The target is the protein archease.

Target sequence: MFIGGDTLEEAFEQVAMSMFGYMTEIDKVDILMSQDIEADGHDMLSLLFHFLDEFLYVFSAEPYFIAKKVKILSFDRENFKIKARGYGEIFDLDKHPQGTEVKAITYSNMQVHENEDKCELFVIIDI

Starting minibinder sequence: DDEESKALKKLLEFLKNIKNASLLIRIRVEKKNGYIYIYIYLYLYDKDQGIIKEIFVFEIKRKRQ

The two are predicted to dock like this:
Amino acid sequence: MFIGGDTLEEAFEQVAMSMFGYMTEIDKVDILMSQDIEADGHDMLSLLFHFLDEFLYVFSAEPYFIAKKVKILSFDRENFKIKARGYGEIFDLDKHPQGTEVKAITYSNMQVHENEDKCELFVIIDI
Amino acid sequence: DDEESKALKKLLEFLKNIKNASLLIRIRVEKKNGYIYIYIYLYLYDKDQGIIKEIFVFEIKRKRQ
């Protein structure tokens, strides 16, 4: 039985948080509320793509939520399903300066490499 | 954290002057000696040239629980 996968979960959380760090000054975002997202895929790469895309959607559609922190609540490796929670607040142009727009998440050069104690991810985004 | 915040602000200002570009995000997570090490790399990426420039490298070290 493989005990571990917290490196994979940590890596997913970090790439999501890295993506948001360029969209506004993240230091000006307060953790006032949370929002849950669910993502699924048919393999690990599509799961990663949809996971990131769900958070991008939440920021890009009403009410325009900024997740400062991201925590995976469950990671179903057999069925490629994630439940996660973003912590942050509603985007407010008077409070949060606009940063770099993330136009798309791509499958180009997307890679997930995992062994017992290590995980490495590569994701290209278009800005 | 103050240094991280200042570096991120400079990165954001730099990226605002770039049009039609791609960023390669590389995340590496390792568990070693009771710690979790997280390495975050950001590269300016071009479809034809590949990695053009390493923009950002940051390391987080966290004690495992």

All structures and binding outcomes described here are computational predictions, and none has been measured.

Binder Ser5, in the helix, hydrogen-bonds to target Asp27. Is the Ser5Arg mutant predicted to be a stronger binder than the parent sequence, meaning the best design so far?

Result: No, about equivalent, so the parent stays. Arginine forms a salt bridge with target Asp27, but binder Leu8 loses contact with target Tyr22, perhaps offsetting the gain.

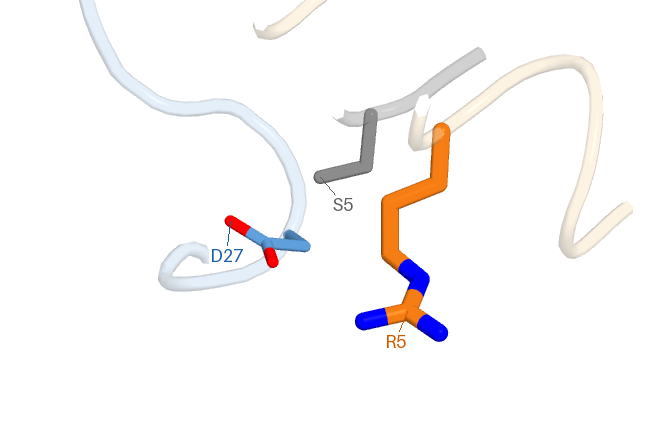
Ser5Arg beside target Asp27, with the old side chain gray, the new one orange and the target blue. Each close-up shows one of several predicted models, with close polar atoms joined by dashes; only those that persist from model to model count as bonds in the text.

On the binder's first strand, Leu24 touches target Phe122 and Ile124, and Val29 touches target Thr7, Glu10 and Ala11. On its third, Ile60 grazes target Gln14. True or false: Leu24Val + Val29Ala + Ile60Leu strengthens predicted binding.

Result: False; predicted binding weakens, and the mutant is dropped. The shorter first-strand side chains no longer reach target Phe122, Glu10 or Ala11, and the helix also loses contacts. Reduced packing is a likely cause, though no single mutation can be blamed.

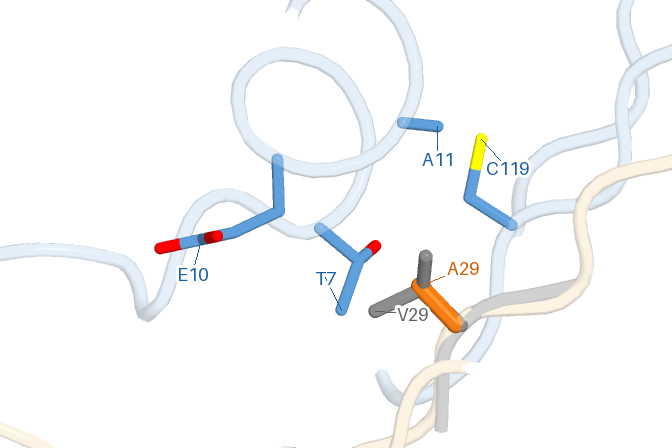
Val29Ala with target Thr7, Glu10, Ala11 and Cys119.

Binder Ser22, early in the first strand, hydrogen-bonds to target Asp126. If Ser22Asn were made, would predicted binding suffer?

Result: No, it improves, and this mutant becomes the parent sequence. Asparagine keeps the hydrogen bond and also reaches target Ile124, while binder Ala21 settles against target Ile127. A closer fit at this end of the strand may explain the gain.

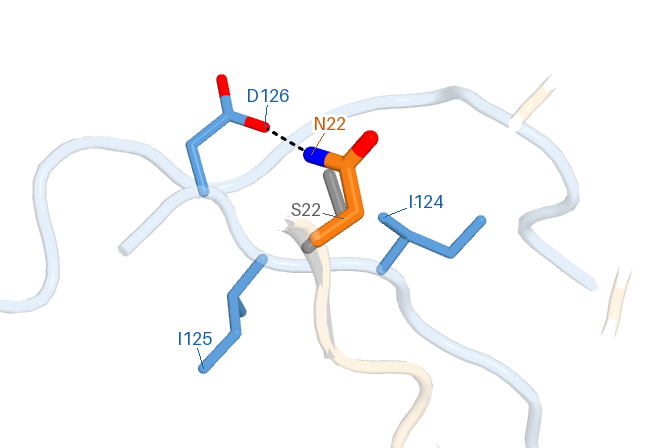
Ser22Asn with target Ile124, Ile125 and Asp126.

Binder Asn33 lies in a loop with no lasting target contact. How does predicted affinity change with Asn33Gly?

Result: It holds steady, and the parent is kept. Glycine does not engage the target either, and any added flexibility seems to matter little.

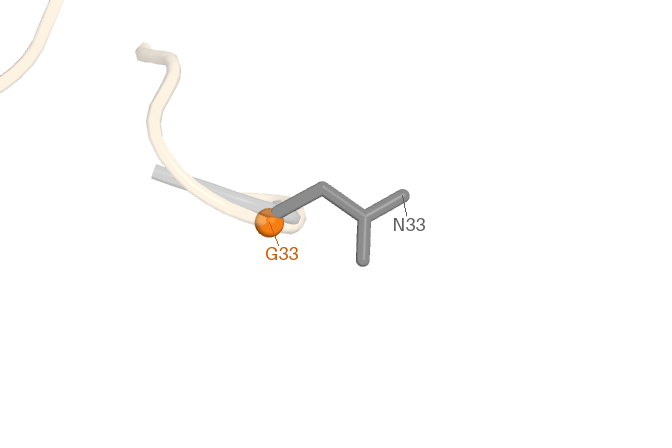
Asn33Gly, with no target residue near enough to show.

In the binder, helix residue Leu15 touches target Tyr22, and loop residue Ile18 brushes target Ile127. First-strand Arg26 forms a salt bridge with target Glu120 and lies against target Phe122. Is Leu15Val + Ile18Val + Arg26Asn predicted to bind more tightly than the parent sequence?

Result: No; modelled binding is weaker, so the parent stays. Neither valine holds a target contact. Asparagine hydrogen-bonds to target Glu120 and the Leu121 backbone but cannot form a salt bridge. Lost packing and lost charge pairing could both contribute.

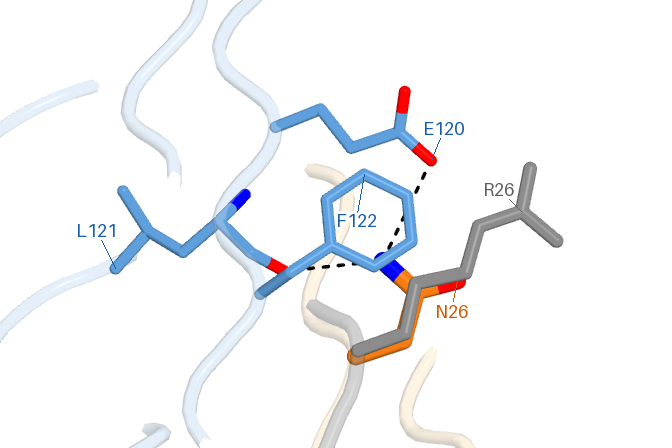
Arg26Asn with target Glu120, Leu121 and Phe122.

Binder Ile40, on the second strand, only skims target Gln14 and Ser18. Is Ile40Glu expected to be a stronger binder than the parent sequence?

Result: No, about equivalent, and the parent is unchanged. Glutamate hydrogen-bonds to target Ser18 and Tyr22, but the cost of taking water away from a charged group may cancel the benefit.

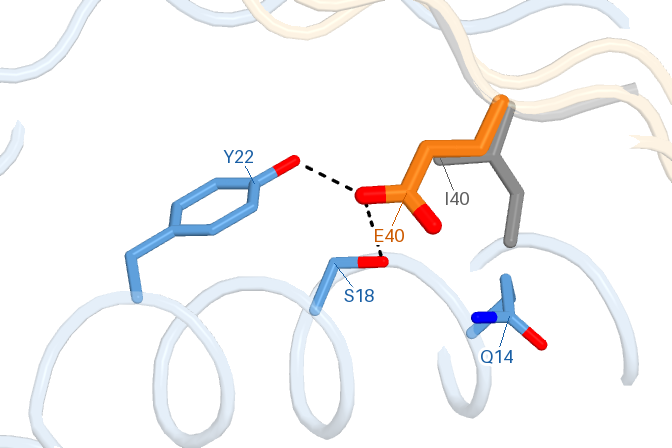
Ile40Glu with target Gln14, Ser18 and Tyr22.

Binder Arg26 pairs its charge with target Glu120 and rests on target Phe122. True or false: Arg26Tyr strengthens predicted binding.

Result: False; predicted binding gets weaker, and arginine stays. Tyrosine touches both target residues and hydrogen-bonds to the glutamate, which suggests that a neutral donor is a poor substitute for a positive charge here.

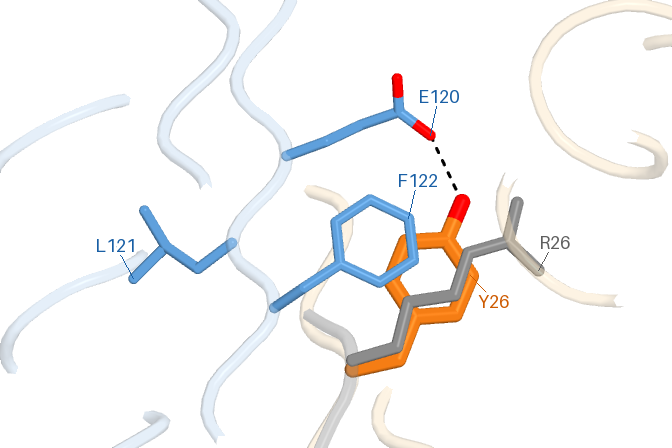
Arg26Tyr with target Glu120, Leu121 and Phe122.

Binder Leu24 spans target Phe122 and Ile124. If Leu24His were made, would modelled binding suffer?

Result: Yes, it suffers, so leucine stays. Histidine retains only target Ile124, and nearby hydrogen bonds to target Lys103 and Asp126 disappear. A flat, polar ring probably fits this hydrophobic patch less well.

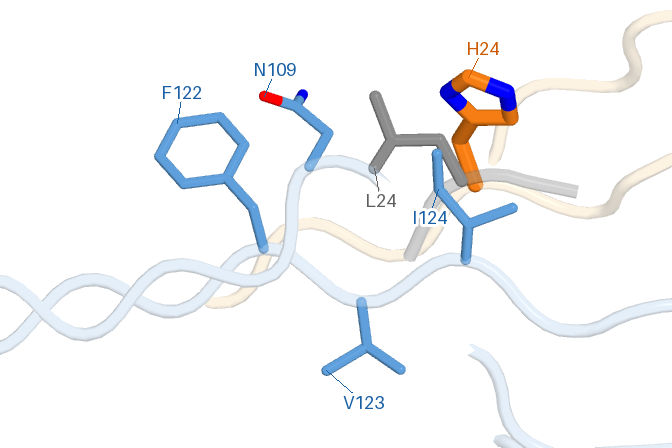
Leu24His with target Asn109, Phe122, Val123 and Ile124.

Along the binder's first strand, Leu24 covers target Phe122 and Ile124, Arg28 leans on target Glu120, and Val29 meets target Thr7, Glu10 and Ala11. What happens to predicted affinity with Leu24Ile + Arg28His + Val29Gln?

Result: It falls sharply, and the mutant is discarded. Isoleucine misses target Phe122, histidine makes only glancing contacts, and glutamine hydrogen-bonds to target Glu10 but loses target Ala11. Neighbouring binder residues Leu23 and Ile25 also lose packing, so the mutations together seem to disturb much of the strand's fit.

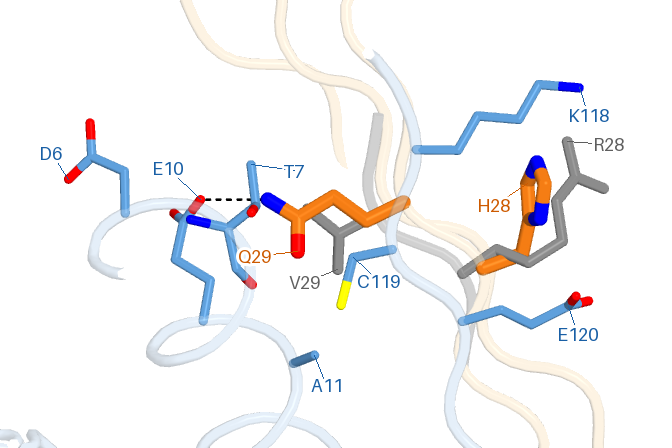
Val29Gln and Arg28His with target Thr7, Glu10, Ala11, Lys118, Cys119 and Glu120.

Binder Glu30, late in the first strand, lies against target Lys118. Is Glu30Tyr predicted to bind more tightly than the parent sequence?

Result: No, computed binding is essentially unchanged, and the parent stays. Tyrosine touches the same lysine, so this contact apparently does not need a negative charge.

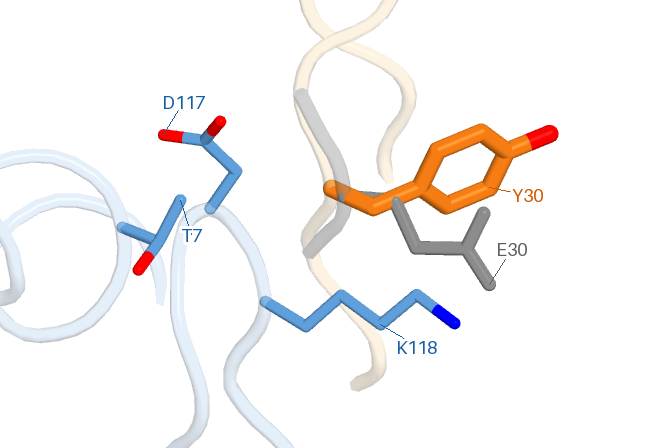
Glu30Tyr with target Thr7, Asp117 and Lys118.

In the binder, first-strand Leu23 nestles against target Ile125 and Ile127, Arg28 touches target Glu120, and third-strand Arg62 forms a salt bridge with target Glu10. Is Leu23Phe + Arg28Tyr + Arg62Lys predicted to be a stronger binder than the parent sequence?

Result: No, weaker, and it is set aside. Lysine preserves the salt bridge and tyrosine adds contact with target Lys118, but phenylalanine loses side-chain contact with target Ile125. A poorly fitting ring at binder position 23 is one possible cause, though it is not tested alone.

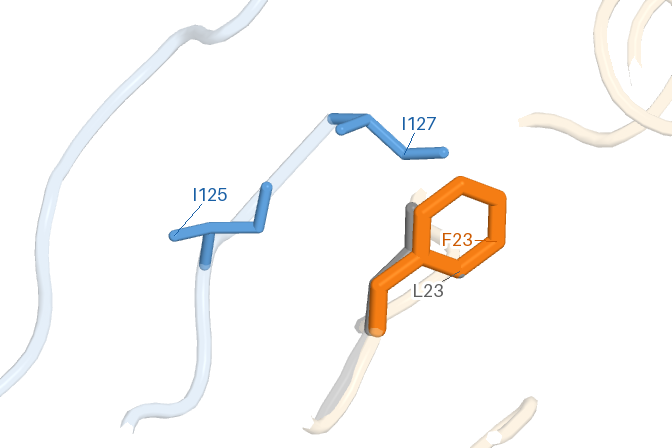
Leu23Phe with target Ile125 and Ile127.

Binder loop residue Lys19 grazes target Ile127, binder Leu23 contacts target Ile125 and Ile127, and binder Ile27 reaches from the first strand to target helix residues Ala11, Gln14 and Val15. True or false: Lys19Glu + Leu23Ile + Ile27Val strengthens predicted binding.

Result: False; it is essentially unchanged, so the parent remains. Both strand positions keep their partners, suggesting that similar aliphatic side chains can serve, while the reversed charge stays at the fringe of the interface.

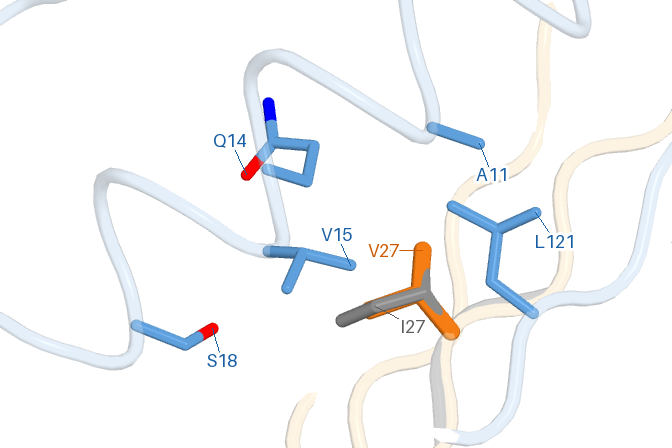
Ile27Val with target Ala11, Gln14, Val15, Ser18 and Leu121.

Binder Asn22 touches target Ile124 and hydrogen-bonds to target Asp126. On the binder's second strand, Ile40 skims target Gln14 and Ser18, and Leu42 meets target Tyr22. If Asn22Ser + Ile40Glu + Leu42Val were made, would predicted binding suffer?

Result: No, it improves, and this mutant becomes the parent sequence. The restored serine holds target Asp126, glutamate hydrogen-bonds to target Ser18 and Tyr22, and valine still touches that tyrosine. Ile40Glu alone makes little difference, and serine alone trails asparagine, so the gain may come from Leu42Val or from the combination. Perhaps the smaller valine accommodates the glutamate better.

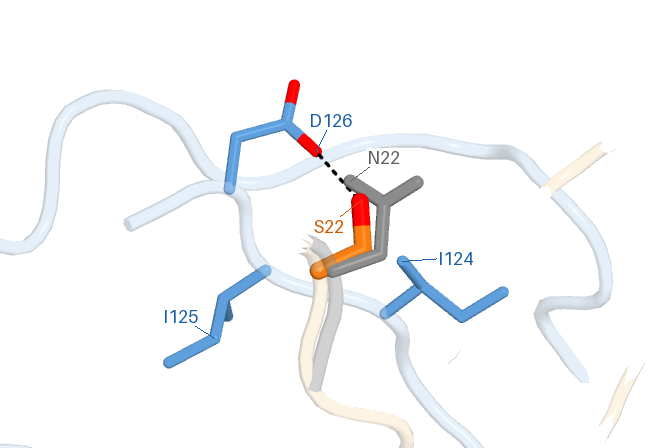
Asn22Ser with target Ile124, Ile125 and Asp126.

Binder Ser5 now rests against target Asp27, binder Ala21 against target Ile127, and the binder's second-strand Tyr45 against target Ile124. How does predicted affinity respond to Ser5Arg + Ala21Met + Tyr45Met?

Result: It falls, and the parent is kept. Arginine again forms a salt bridge with target Asp27, and binder Met45 still reaches target Ile124. Binder Met21 keeps its backbone bond to target Ile127 but loses the packing. Because Ser5Arg is neutral in the starting design, the methionines are the likelier cause.

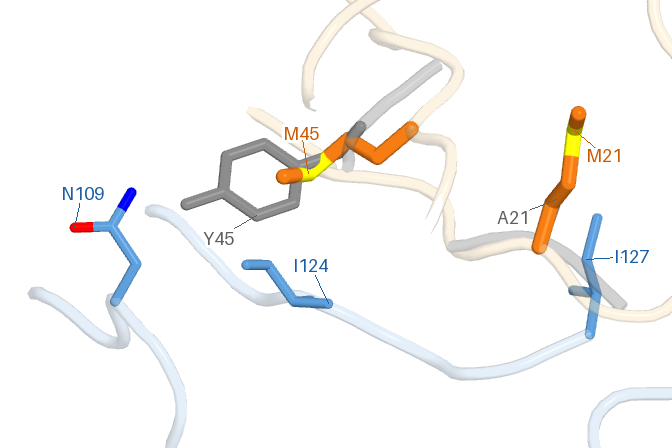
Ala21Met and Tyr45Met with target Asn109, Ile124 and Ile127.

Binder Arg26 lies along target Glu120 and Phe122, forming a salt bridge with the former. Is Arg26Asn alone predicted to bind more tightly than the parent sequence?

Result: No; modelled binding is weaker, and arginine stays. Asparagine hydrogen-bonds to target Glu120 and the Leu121 backbone and still touches target Phe122. With contacts elsewhere unchanged, the missing salt bridge is the likely reason, as with tyrosine.

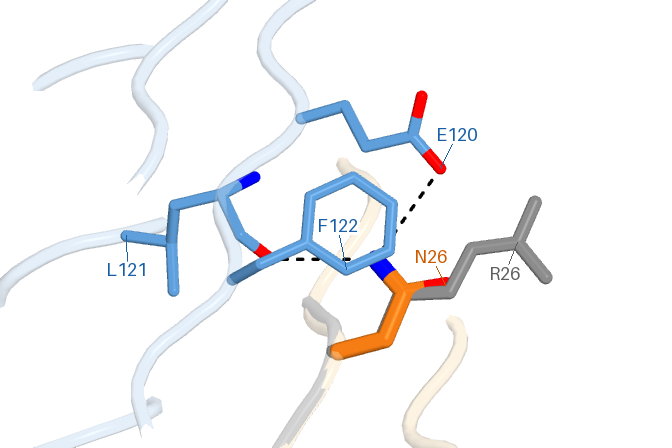
Arg26Asn with target Glu120, Leu121 and Phe122.

Binder Ile36, on the second strand, has no consistent contact with the target. Is Ile36Val expected to be a stronger binder than the parent sequence?

Result: No, about equivalent, so the parent stands. Valine also stays clear of the target, which probably explains the indifference.

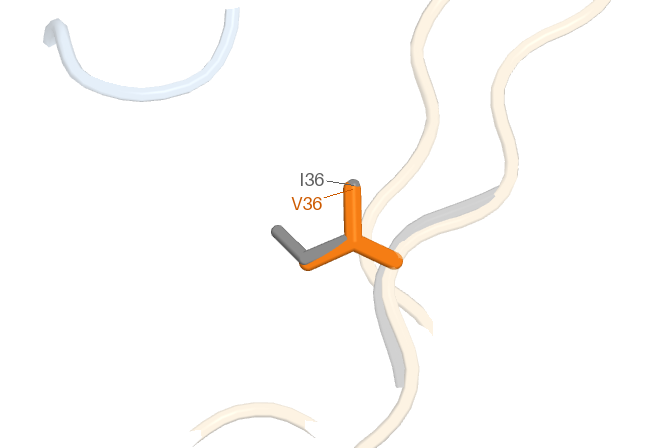
Ile36Val, with no target residue close enough to draw.

Binder Ser22 hydrogen-bonds to target Asp126, binder Arg26 engages target Glu120 and Phe122, and binder Ile27 sits among target Ala11, Gln14, Val15 and Leu121. True or false: Ser22Ile + Arg26Ile + Ile27Tyr strengthens predicted binding.

Result: False; predicted binding gets far weaker, and the mutant is dropped. The isoleucines forfeit the serine's hydrogen bond and the arginine's salt bridge, although binder Arg28 now pairs with target Glu120. Tyrosine hydrogen-bonds to target Ser18 and the Gln14 backbone but leaves target Ala11 and Leu121, as if too bulky for the site. These losses probably add up.

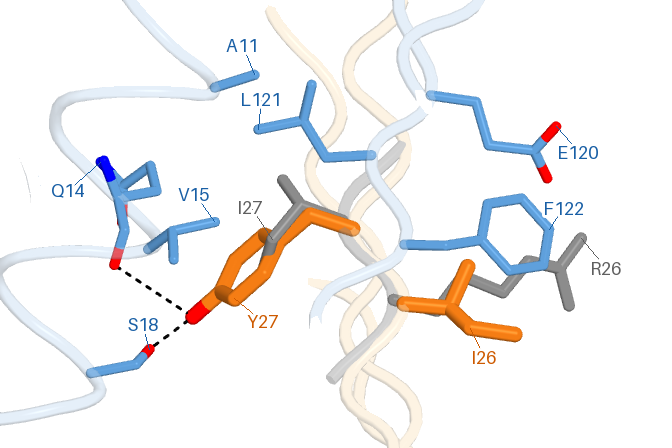
Ile27Tyr and Arg26Ile with target Ala11, Gln14, Val15, Ser18, Glu120, Leu121 and Phe122.

Binder Ile60, on the third strand, scarcely reaches target Gln14. If Ile60Arg were made, would computed binding suffer?

Result: No, it improves, and this mutant becomes the parent sequence. Arginine lies against target Gln14, with no other contacts changing. Its length and polar tip plausibly suit a glutamine that isoleucine and leucine only brush.

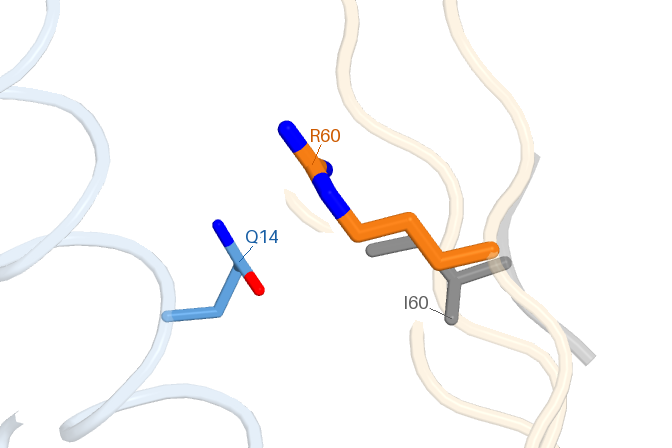
Ile60Arg with target Gln14.

Binder Leu23 shares a backbone hydrogen bond with target Ile125 and presses its side chain against target Ile125 and Ile127. What change in predicted affinity follows Leu23Gly?

Result: It falls, so leucine stays. The backbone bond survives, but packing against both isoleucines vanishes, and binder Ala21 no longer nestles against target Ile127. Strand pairing apparently needs hydrophobic support here, and glycine may also loosen the strand.

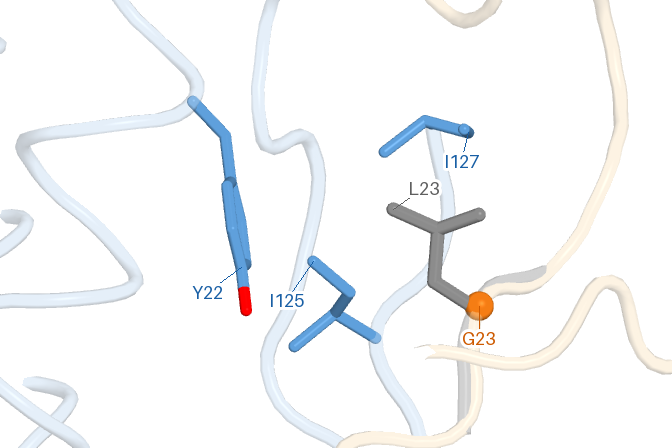
Leu23Gly with target Tyr22, Ile125 and Ile127.

The best design overall differs from the start by Ile40Glu + Leu42Val + Ile60Arg. It is predicted to bind far better, with a confidently modelled interface.

Final sequence: DDEESKALKKLLEFLKNIKNASLLIRIRVEKKNGYIYIYEYVYLYDKDQGIIKEIFVFERKRKRQ

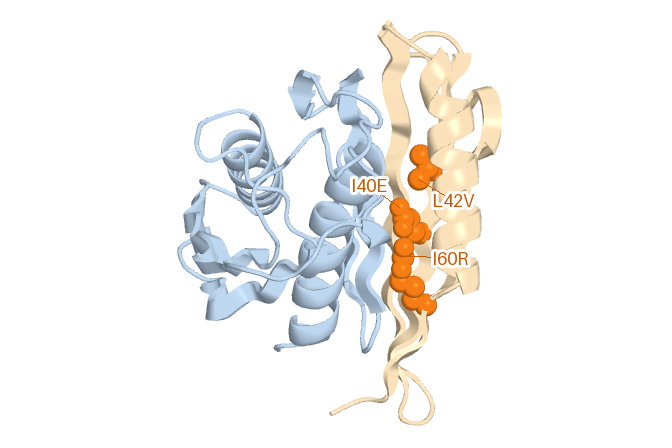
The final complex, with the target pale blue, the binder pale orange and side chains that differ from the start as orange spheres.

Against archease, the predictions favor a binder strand, residues 20 to 31, whose backbone pairs with the target from Ile127 to Asp117. They favor aliphatic side chains at binder positions 23, 25, 27 and 29, leucine at 24 to span target Phe122 and Ile124, arginine at 26 for target Glu120, and serine or asparagine at 22 for target Asp126.

Around that strand, they favor helix leucines against target Tyr22, binder Glu40 together with Val42 near target Ser18 and Tyr22, and binder Arg60 against target Gln14, while binder Arg62 maintains a salt bridge with target Glu10. The single mutations tried at binder positions 5, 30, 33 and 36 make little difference. The predictions argue against removing the charge at 26, stripping the side chain from 23 or replacing leucine at 24. Less certainly, since these changes appear only in combinations, they also disfavor bulky residues at 21, 23 and 27 and a smaller or polar one at 29.